# Minibinder design against a bacterial thioesterase

Target, a bacterial thioesterase: MQKIFFDLEIYSYQIDFIGHVNNAVYINWMEIGRTKLLEAVGMPTHEIFKQGFAPVLIQTSITYKSPLYLGERVQVESWLSELRNASATLQFRFYNPKKALAAEGVQKGLFVDTQTMRPKRLTPEERALFNSYLDQSV

Starting binder: DDLDDAREEFIYDVVPSLEEALAIAEENNADNFTITARMMYDEEDGRFEFSLTIVYDPYTDELEALDDEEDDDDQ

All structures and binding outcomes here were predicted computationally, and none was measured in an experiment.

## Strand 2, helix 2 and the adjoining loops

The first design carried D57N, in the binder loop after strand 2, where the aspartate had rested against target I58. It ranked level with the starting binder, which remained the parent sequence. The asparagine touched target I58 too, while some contacts along binder helix 2 were rearranged. The two side chains are similar in shape, and the charge apparently mattered little beside this nonpolar neighbor.

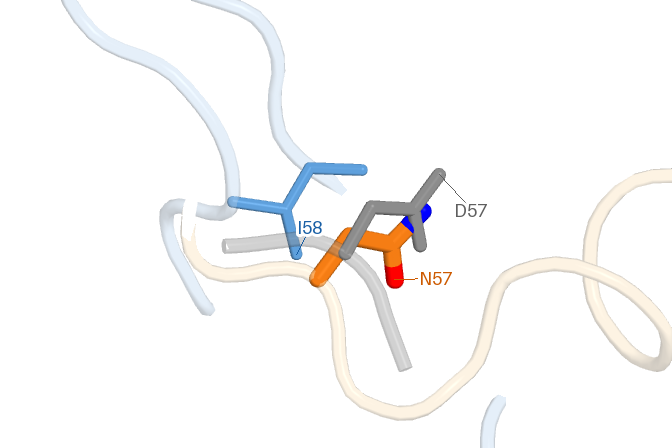
Binder edit D57N beside target I58, with the old side chain in gray, the new one in orange and target residues in blue. Dashes in these pictures mark polar contacts in a single prediction; a bond that most other predictions lack is treated as absent in the text.

I54E changed a residue in binder strand 2 that had formed a backbone hydrogen bond with target T60 and also lay against it. The edit was predicted to diminish binding and was dropped. The binder could no longer be placed reliably on the target. Isoleucine is hydrophobic and favors β-strands, so a charged replacement may have unsettled the pairing of the binder and target strands.

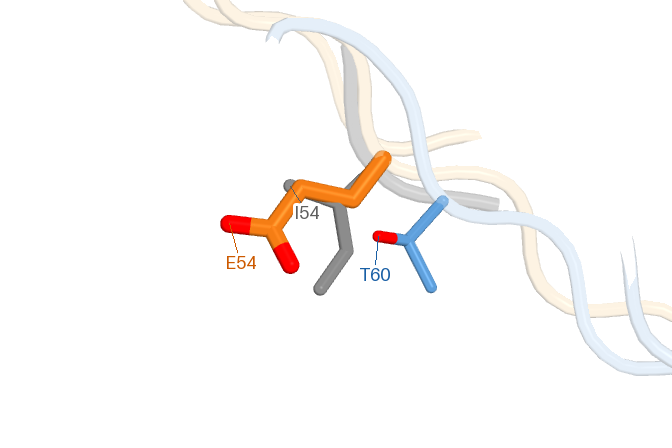
Binder edit I54E, shown with target T60.

In binder helix 2, L66F replaced a leucine that had touched target A86 and hydrogen-bonded through its backbone to target N85. Expected affinity was about the same, and the parent sequence stayed. The phenylalanine lay against target A86 and R121, and its backbone now bonded to the latter. The site seemed to have room for a larger hydrophobic group without rewarding it.

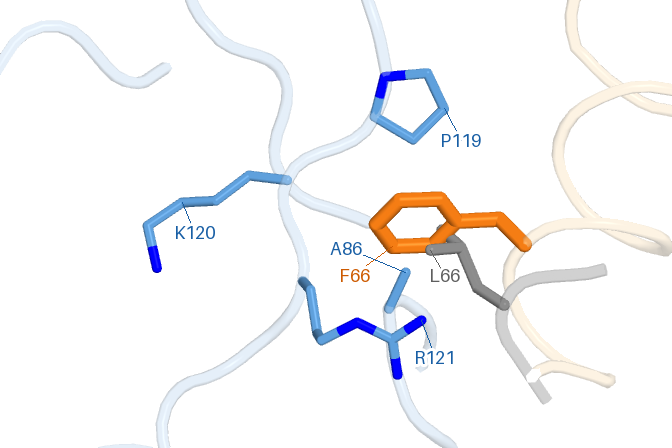
Binder edit L66F among target A86, P119, K120 and R121.

E62R reversed a charge in the same helix, where the glutamate had formed a salt bridge with target R118 and touched target P119. This design ranked alongside the parent sequence and did not replace it. The arginine lay against both target residues, despite bringing its positive charge close to that of R118. The salt bridge thus appeared dispensable, perhaps because the long side chain offered enough surface contact to compensate.

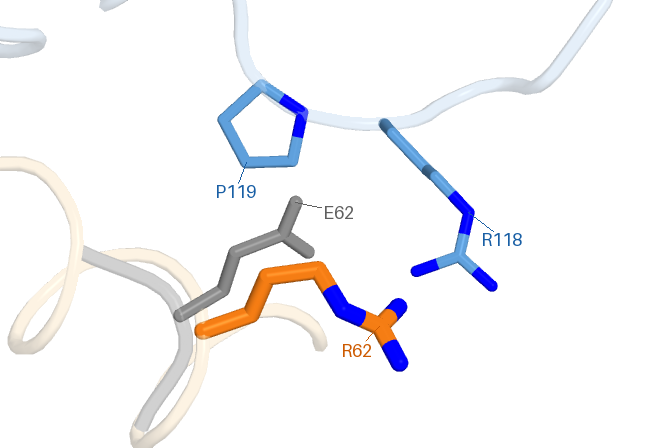
Binder edit E62R next to target R118 and P119.

L66S returned to the binder leucine that sat against target A86 and bonded to target N85. The result was a poorer predicted binder, so the leucine stayed. Serine only grazed target N85, A86 and R121, although binder D67 picked up contacts nearby. Since phenylalanine had been tolerated, the position probably needed more hydrophobic bulk than a small polar residue could supply.

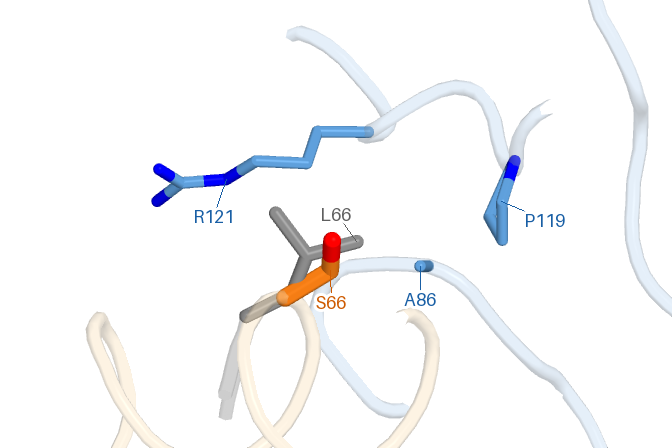
Binder edit L66S with target A86, P119 and R121.

The next design combined R47I, L66F and E69Y. Binder R47, in strand 2, had hydrogen-bonded to the backbone of target K65, binder L66 had contacted target N85 and A86, and binder E69, in the loop after helix 2, had formed a salt bridge with target R121. The combination ranked far lower and was discarded. No dependable arrangement of the complex emerged. L66F alone had been neutral, which cast suspicion on the loss of the other two polar interactions, but the effect could not be assigned to any one edit.

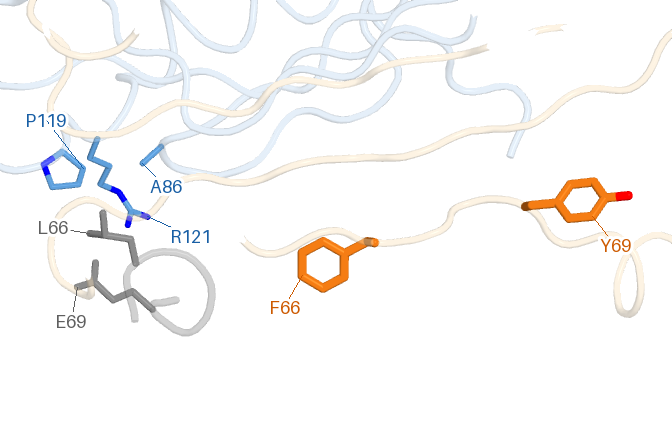
Binder edits L66F and E69Y, superposed on the parent's pose, with target A86, P119 and R121.

## Around target L57 and I58

N29Y altered a position in binder helix 1 where the asparagine had made no lasting contact with the target. The edit was expected to enhance affinity, and this design became the parent sequence. The tyrosine brushed target L57. Elsewhere, binder L52 gained contact with target Y64 and binder L66 with target P119, while binder Y56 lost its packing against target L57 and I58. An aromatic ring plausibly suited the exposed leucine, though so light a touch explained the gain only in part.

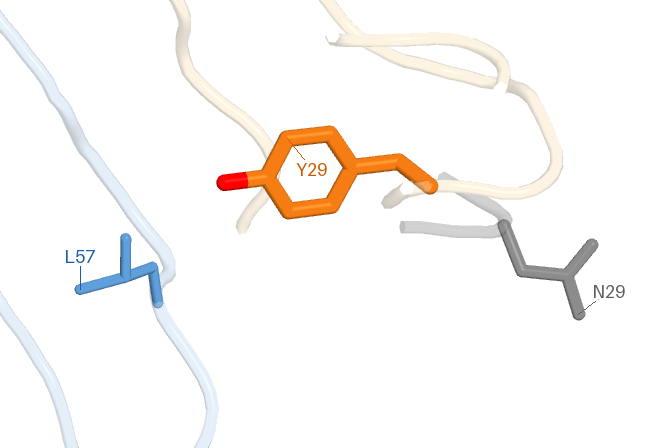
Binder edit N29Y near target L57.

Y59F removed the hydroxyl from a tyrosine in binder helix 2 that had nestled among target I58, L110, V112 and P119. The design ranked lower, and the tyrosine was retained. Phenylalanine reached the same hydrophobic residues, while a distant hydrogen bond between binder D13 and target N23 disappeared. In the starting design the tyrosine had bonded to the backbone of target M117, so its hydroxyl may have helped at the pocket's edge. That bond was not a steady feature of the current parent, however, leaving the explanation tentative.

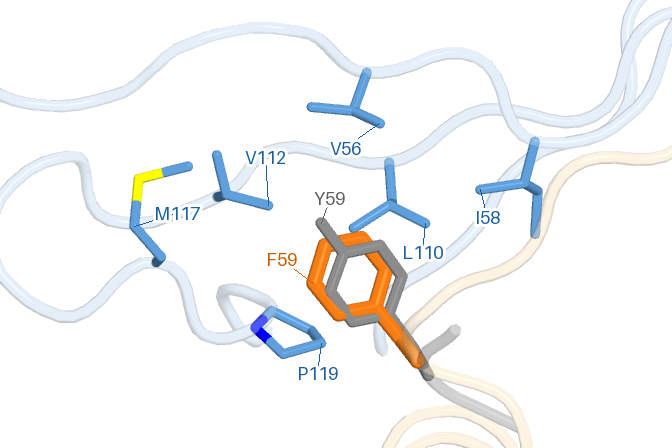
Binder edit Y59F surrounded by target V56, I58, L110, V112, M117 and P119.

## Strand 2 and helix 1

F50H was made in binder strand 2, where the phenylalanine had paired through its backbone with target Y64. It was predicted to diminish binding sharply and was not adopted. The model found no convincing placement for the binder. Histidine can make the same backbone bond, so the cause probably lay in the side chain: in this parent, a smaller and more polar ring may have left too little hydrophobic support for the strand.

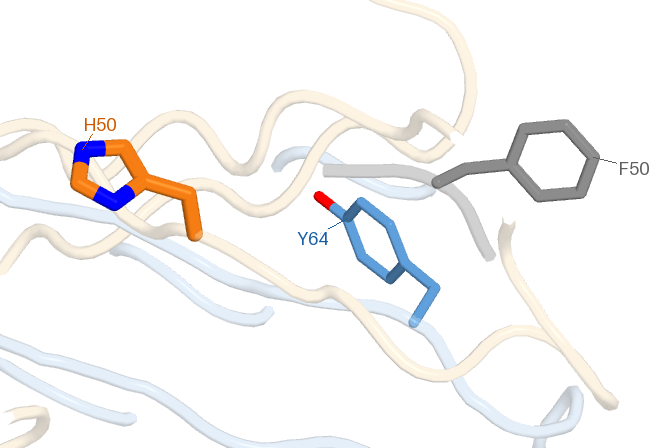
Binder edit F50H, superposed on the parent's pose, beside target Y64.

Farther along that strand, V55E replaced a valine that had lain against target Q59. Expected affinity fell, and the parent sequence was unchanged. The glutamate made only glancing contact with target I58 and Q59, and binder D13 lost its hydrogen bonds to target N23. Glutamate favors β-strands less than valine does, which may have loosened the fit in this background.

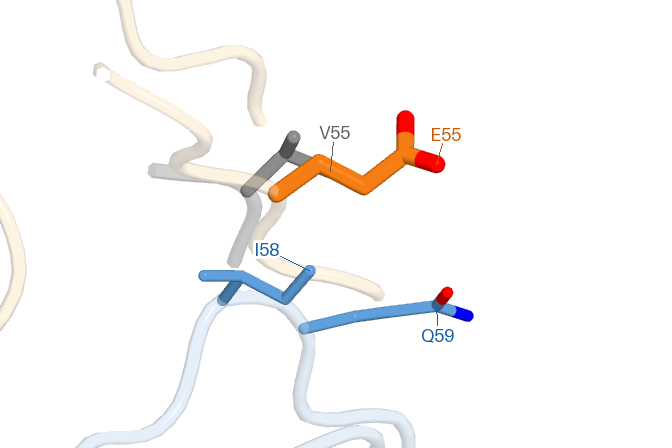
Binder edit V55E with target I58 and Q59.

E20Q neutralized a glutamate in binder helix 1 that had only skimmed target N22 and A24. This made a poorer predicted binder and was set aside. The glutamine settled against target A24, but the hydrogen bonds from binder D13 to target N23 were again lost. A small shift of the helix might have traded a polar anchor for a less useful contact.

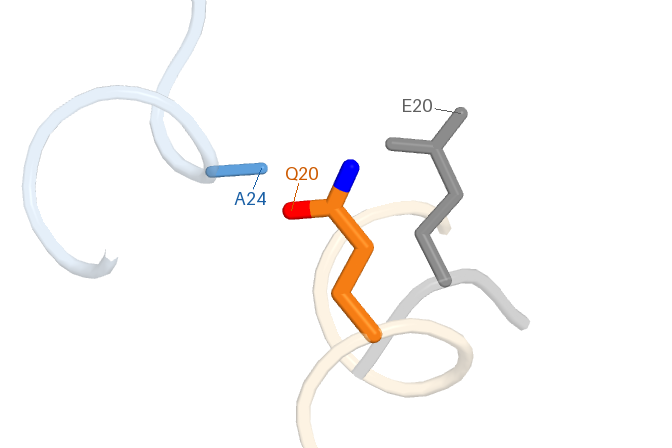
Binder edit E20Q near target A24, with the old binder superposed on the new pose.

A21F, F50H and V55E were then made together. Binder A21, in helix 1, had scarcely reached target A24 and I27, binder F50 had paired with the backbone of target Y64, and binder V55 had touched target Q59. The design ranked higher, and all three edits passed into the parent sequence. Binder F21 now lay against target I27 and I62, H50 kept the backbone bond to target Y64, and E55 rested on target Q59.

F50H and V55E had each lowered the ranking alone, so their effects evidently depended on context. One plausible reading was that the new phenylalanine filled a hydrophobic gap between the target's helix and strand, steadying the complex enough to accommodate both. A21F was never tested alone, so the gain belonged to the combination.

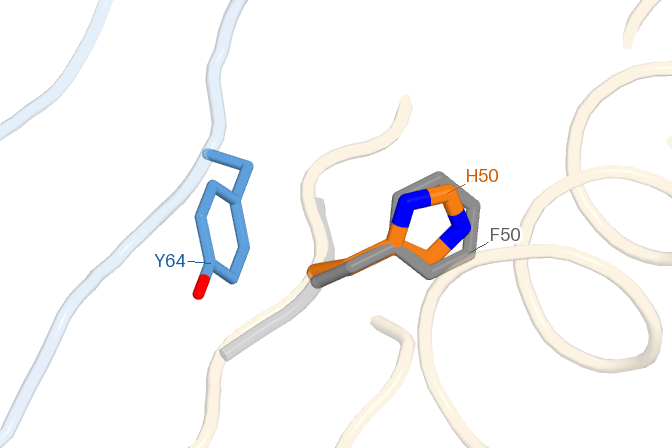
Binder edit F50H, one of this design's edits, beside target Y64.

L52Q changed a leucine in binder strand 2 that had formed a backbone hydrogen bond with target I62 and pressed against target Y64. A much poorer predicted binder resulted, and the leucine was kept. The complex had no well-defined predicted arrangement. As with I54E, a polar side chain on this face of the strand probably disrupted the hydrophobic packing that supported the backbone pairing.

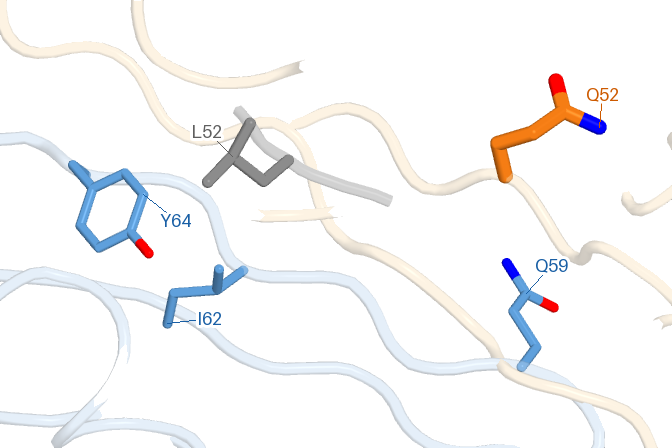
Binder edit L52Q, superposed on the parent's pose, with target Q59, I62 and Y64.

## The acidic tail and the strand opposite target Y64

In the binder's acidic tail, E70R replaced a glutamate that had been at the very edge of contact with target R121. Predicted binding hardly moved, and the edit was not carried forward. The arginine was just as loosely associated with target R121. That a charge reversal made so little difference suggested a side chain facing mostly into solvent.

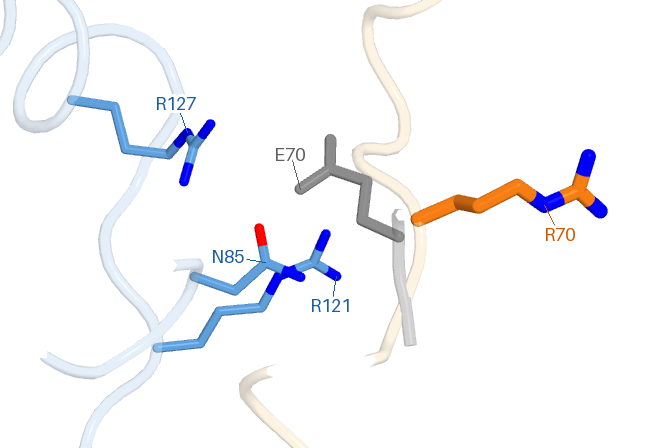
Binder edit E70R with target N85, R121 and R127.

H50W enlarged the binder residue whose backbone paired with target Y64. The edit was expected to reduce affinity, so histidine remained. Tryptophan preserved the backbone bond, and binder V14 and I24 gained contact with target Y64 and T60, respectively. Binder D13, however, lost its contact with target I18 and its side-chain hydrogen bonds to target H20 and N23. The bulky ring may have nudged helix 1 away from that site.

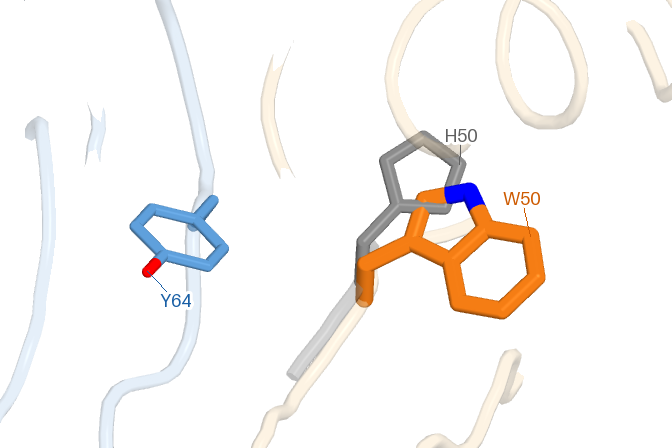
Binder edit H50W beside target Y64.

E70L put a hydrophobic residue in place of the tail glutamate that had lightly touched target R121. The ranking was essentially unchanged, and the parent sequence stood. Leucine found no stable partner on the target, while binder Y59 lost contact with target L110 and binder D67 lost its salt bridge to target R84. With acidic, basic and nonpolar residues faring alike, position 70 appeared to contribute little.

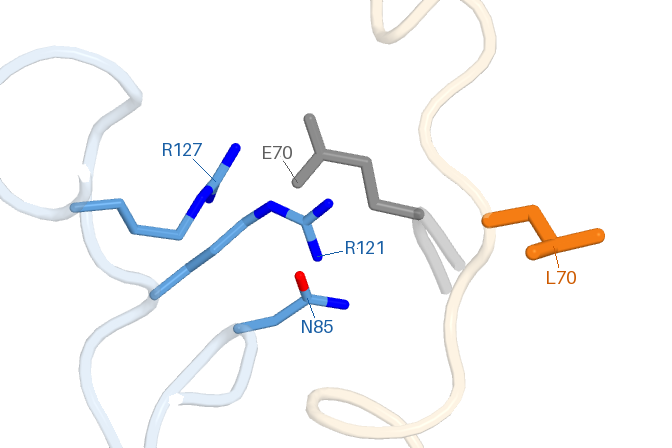
Binder edit E70L with target N85, R121 and R127.

H50K exchanged the binder histidine paired with target Y64 for a flexible, positively charged residue. This design ranked far below the parent sequence and was dropped. Lysine kept the backbone bond and even lay against target Y64, and some contacts appeared elsewhere. Yet binder D13 lost its hold on target I18 and H20, and binder F21 came away from target I62. Both replacements for histidine had disturbed helix 1, suggesting that a medium-sized ring at position 50 helped seat it.

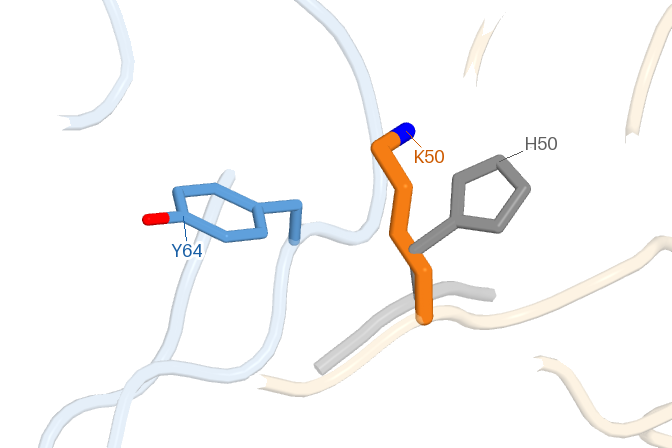
Binder edit H50K beside target Y64.

## The two helices

L22R changed a leucine in binder helix 1 that had no persistent contact with the target. The edit was predicted to boost binding and joined the parent sequence. The arginine made no lasting target contact either, but binder E20 gained a hydrogen bond to target N22, and binder F21 extended its contacts to target N23 and A24. The effect was presumably indirect. Arginine might have stabilized or repositioned the helix in this very acidic binder, though the contacts did not establish a cause.

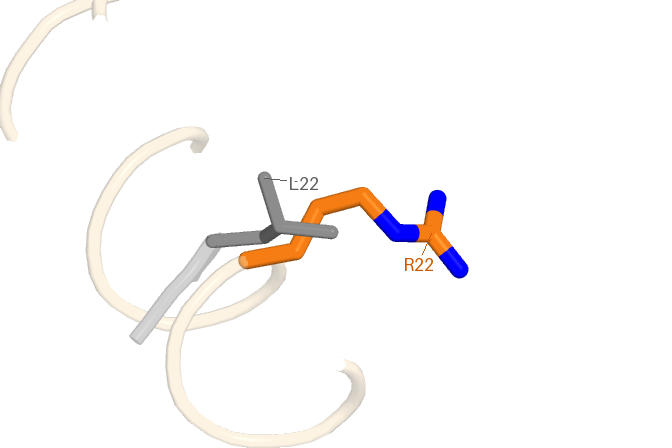
Binder edit L22R, with no target residue close enough to be drawn.

D13E, E62S and L66V were combined in one design. Binder D13, in helix 1, had hydrogen-bonded to target H20 and N23 and touched target I18, close to the like charge of target D16. In helix 2, binder E62 had contacted target R118 and P119, forming a salt bridge with the former, and binder L66 had bonded to target N85 and lain against target A86 and P119. Expected affinity dropped steeply, and none of the edits was kept. The binder's position could not be predicted with confidence. Lengthening the aspartate may have misaligned its hydrogen bonds, while serine and valine are smaller and less suited to a helix than the residues they replaced. Their separate contributions were unresolved.

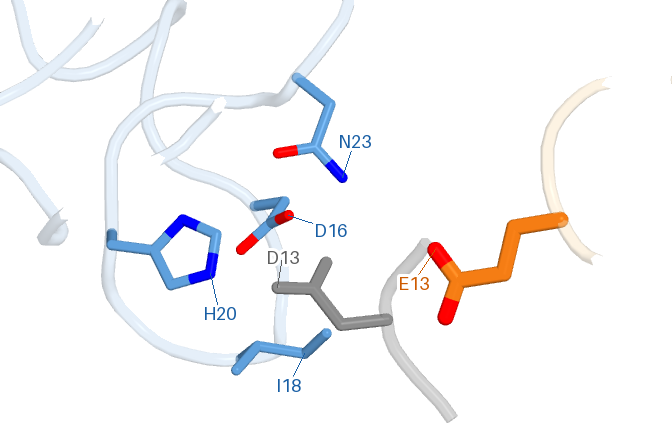
Binder edit D13E, superposed on the parent's pose, with target D16, I18, H20 and N23.

## The complex and the target's preferences

The best design overall was the one made by L22R, which also carried A21F, N29Y, F50H and V55E. It ranked far higher than the starting binder, and its interface was predicted with confidence.

Final binder: DDLDDAREEFIYDVVPSLEEFRAIAEENYADNFTITARMMYDEEDGRFEHSLTIEYDPYTDELEALDDEEDDDDQ

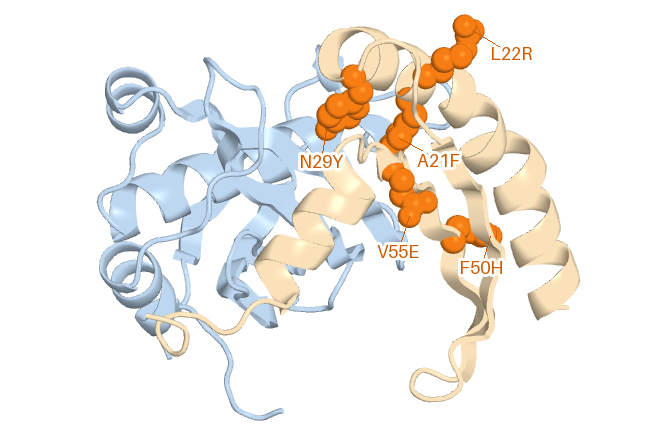
The whole final complex, with the target in pale blue, the binder in pale orange and the side chains that differ from the start as orange spheres.

The predictions favored a binder strand paired with target I58, T60, I62 and Y64 through the backbones of binder residues 56, 54, 52 and 50. Hydrophobic side chains were preferred at binder positions 52 and 54, where polar replacements left no reliable complex. Position 50 suited a medium-sized ring rather than tryptophan or lysine. Histidine there and glutamate at 55 were accepted when introduced together with F21, and each was disfavored alone.

In binder helix 1, the favored pattern had F21 against target I27 and I62, Y29 beside target L57, and R22 off the interface. Binder D13 and E20 supplied hydrogen bonds to target H20, N22 and N23, and several lower-ranking designs had lost bonds made by D13. In helix 2, the predictions preferred tyrosine over phenylalanine at 59, in the pocket formed by target I58, L110, V112 and P119, and a sizeable hydrophobic residue over serine at 66, near target A86.

Acidic binder residues met target K65, R84, R118 and R121 around the rim, although the salt bridge from position 62 proved replaceable in the model, and positions 57 and 70 tolerated the changes tried. Above all, the predictions favored keeping the paired strand and its hydrophobic support intact, and avoiding edits that pulled helix 1 away from target I18, H20 and N23.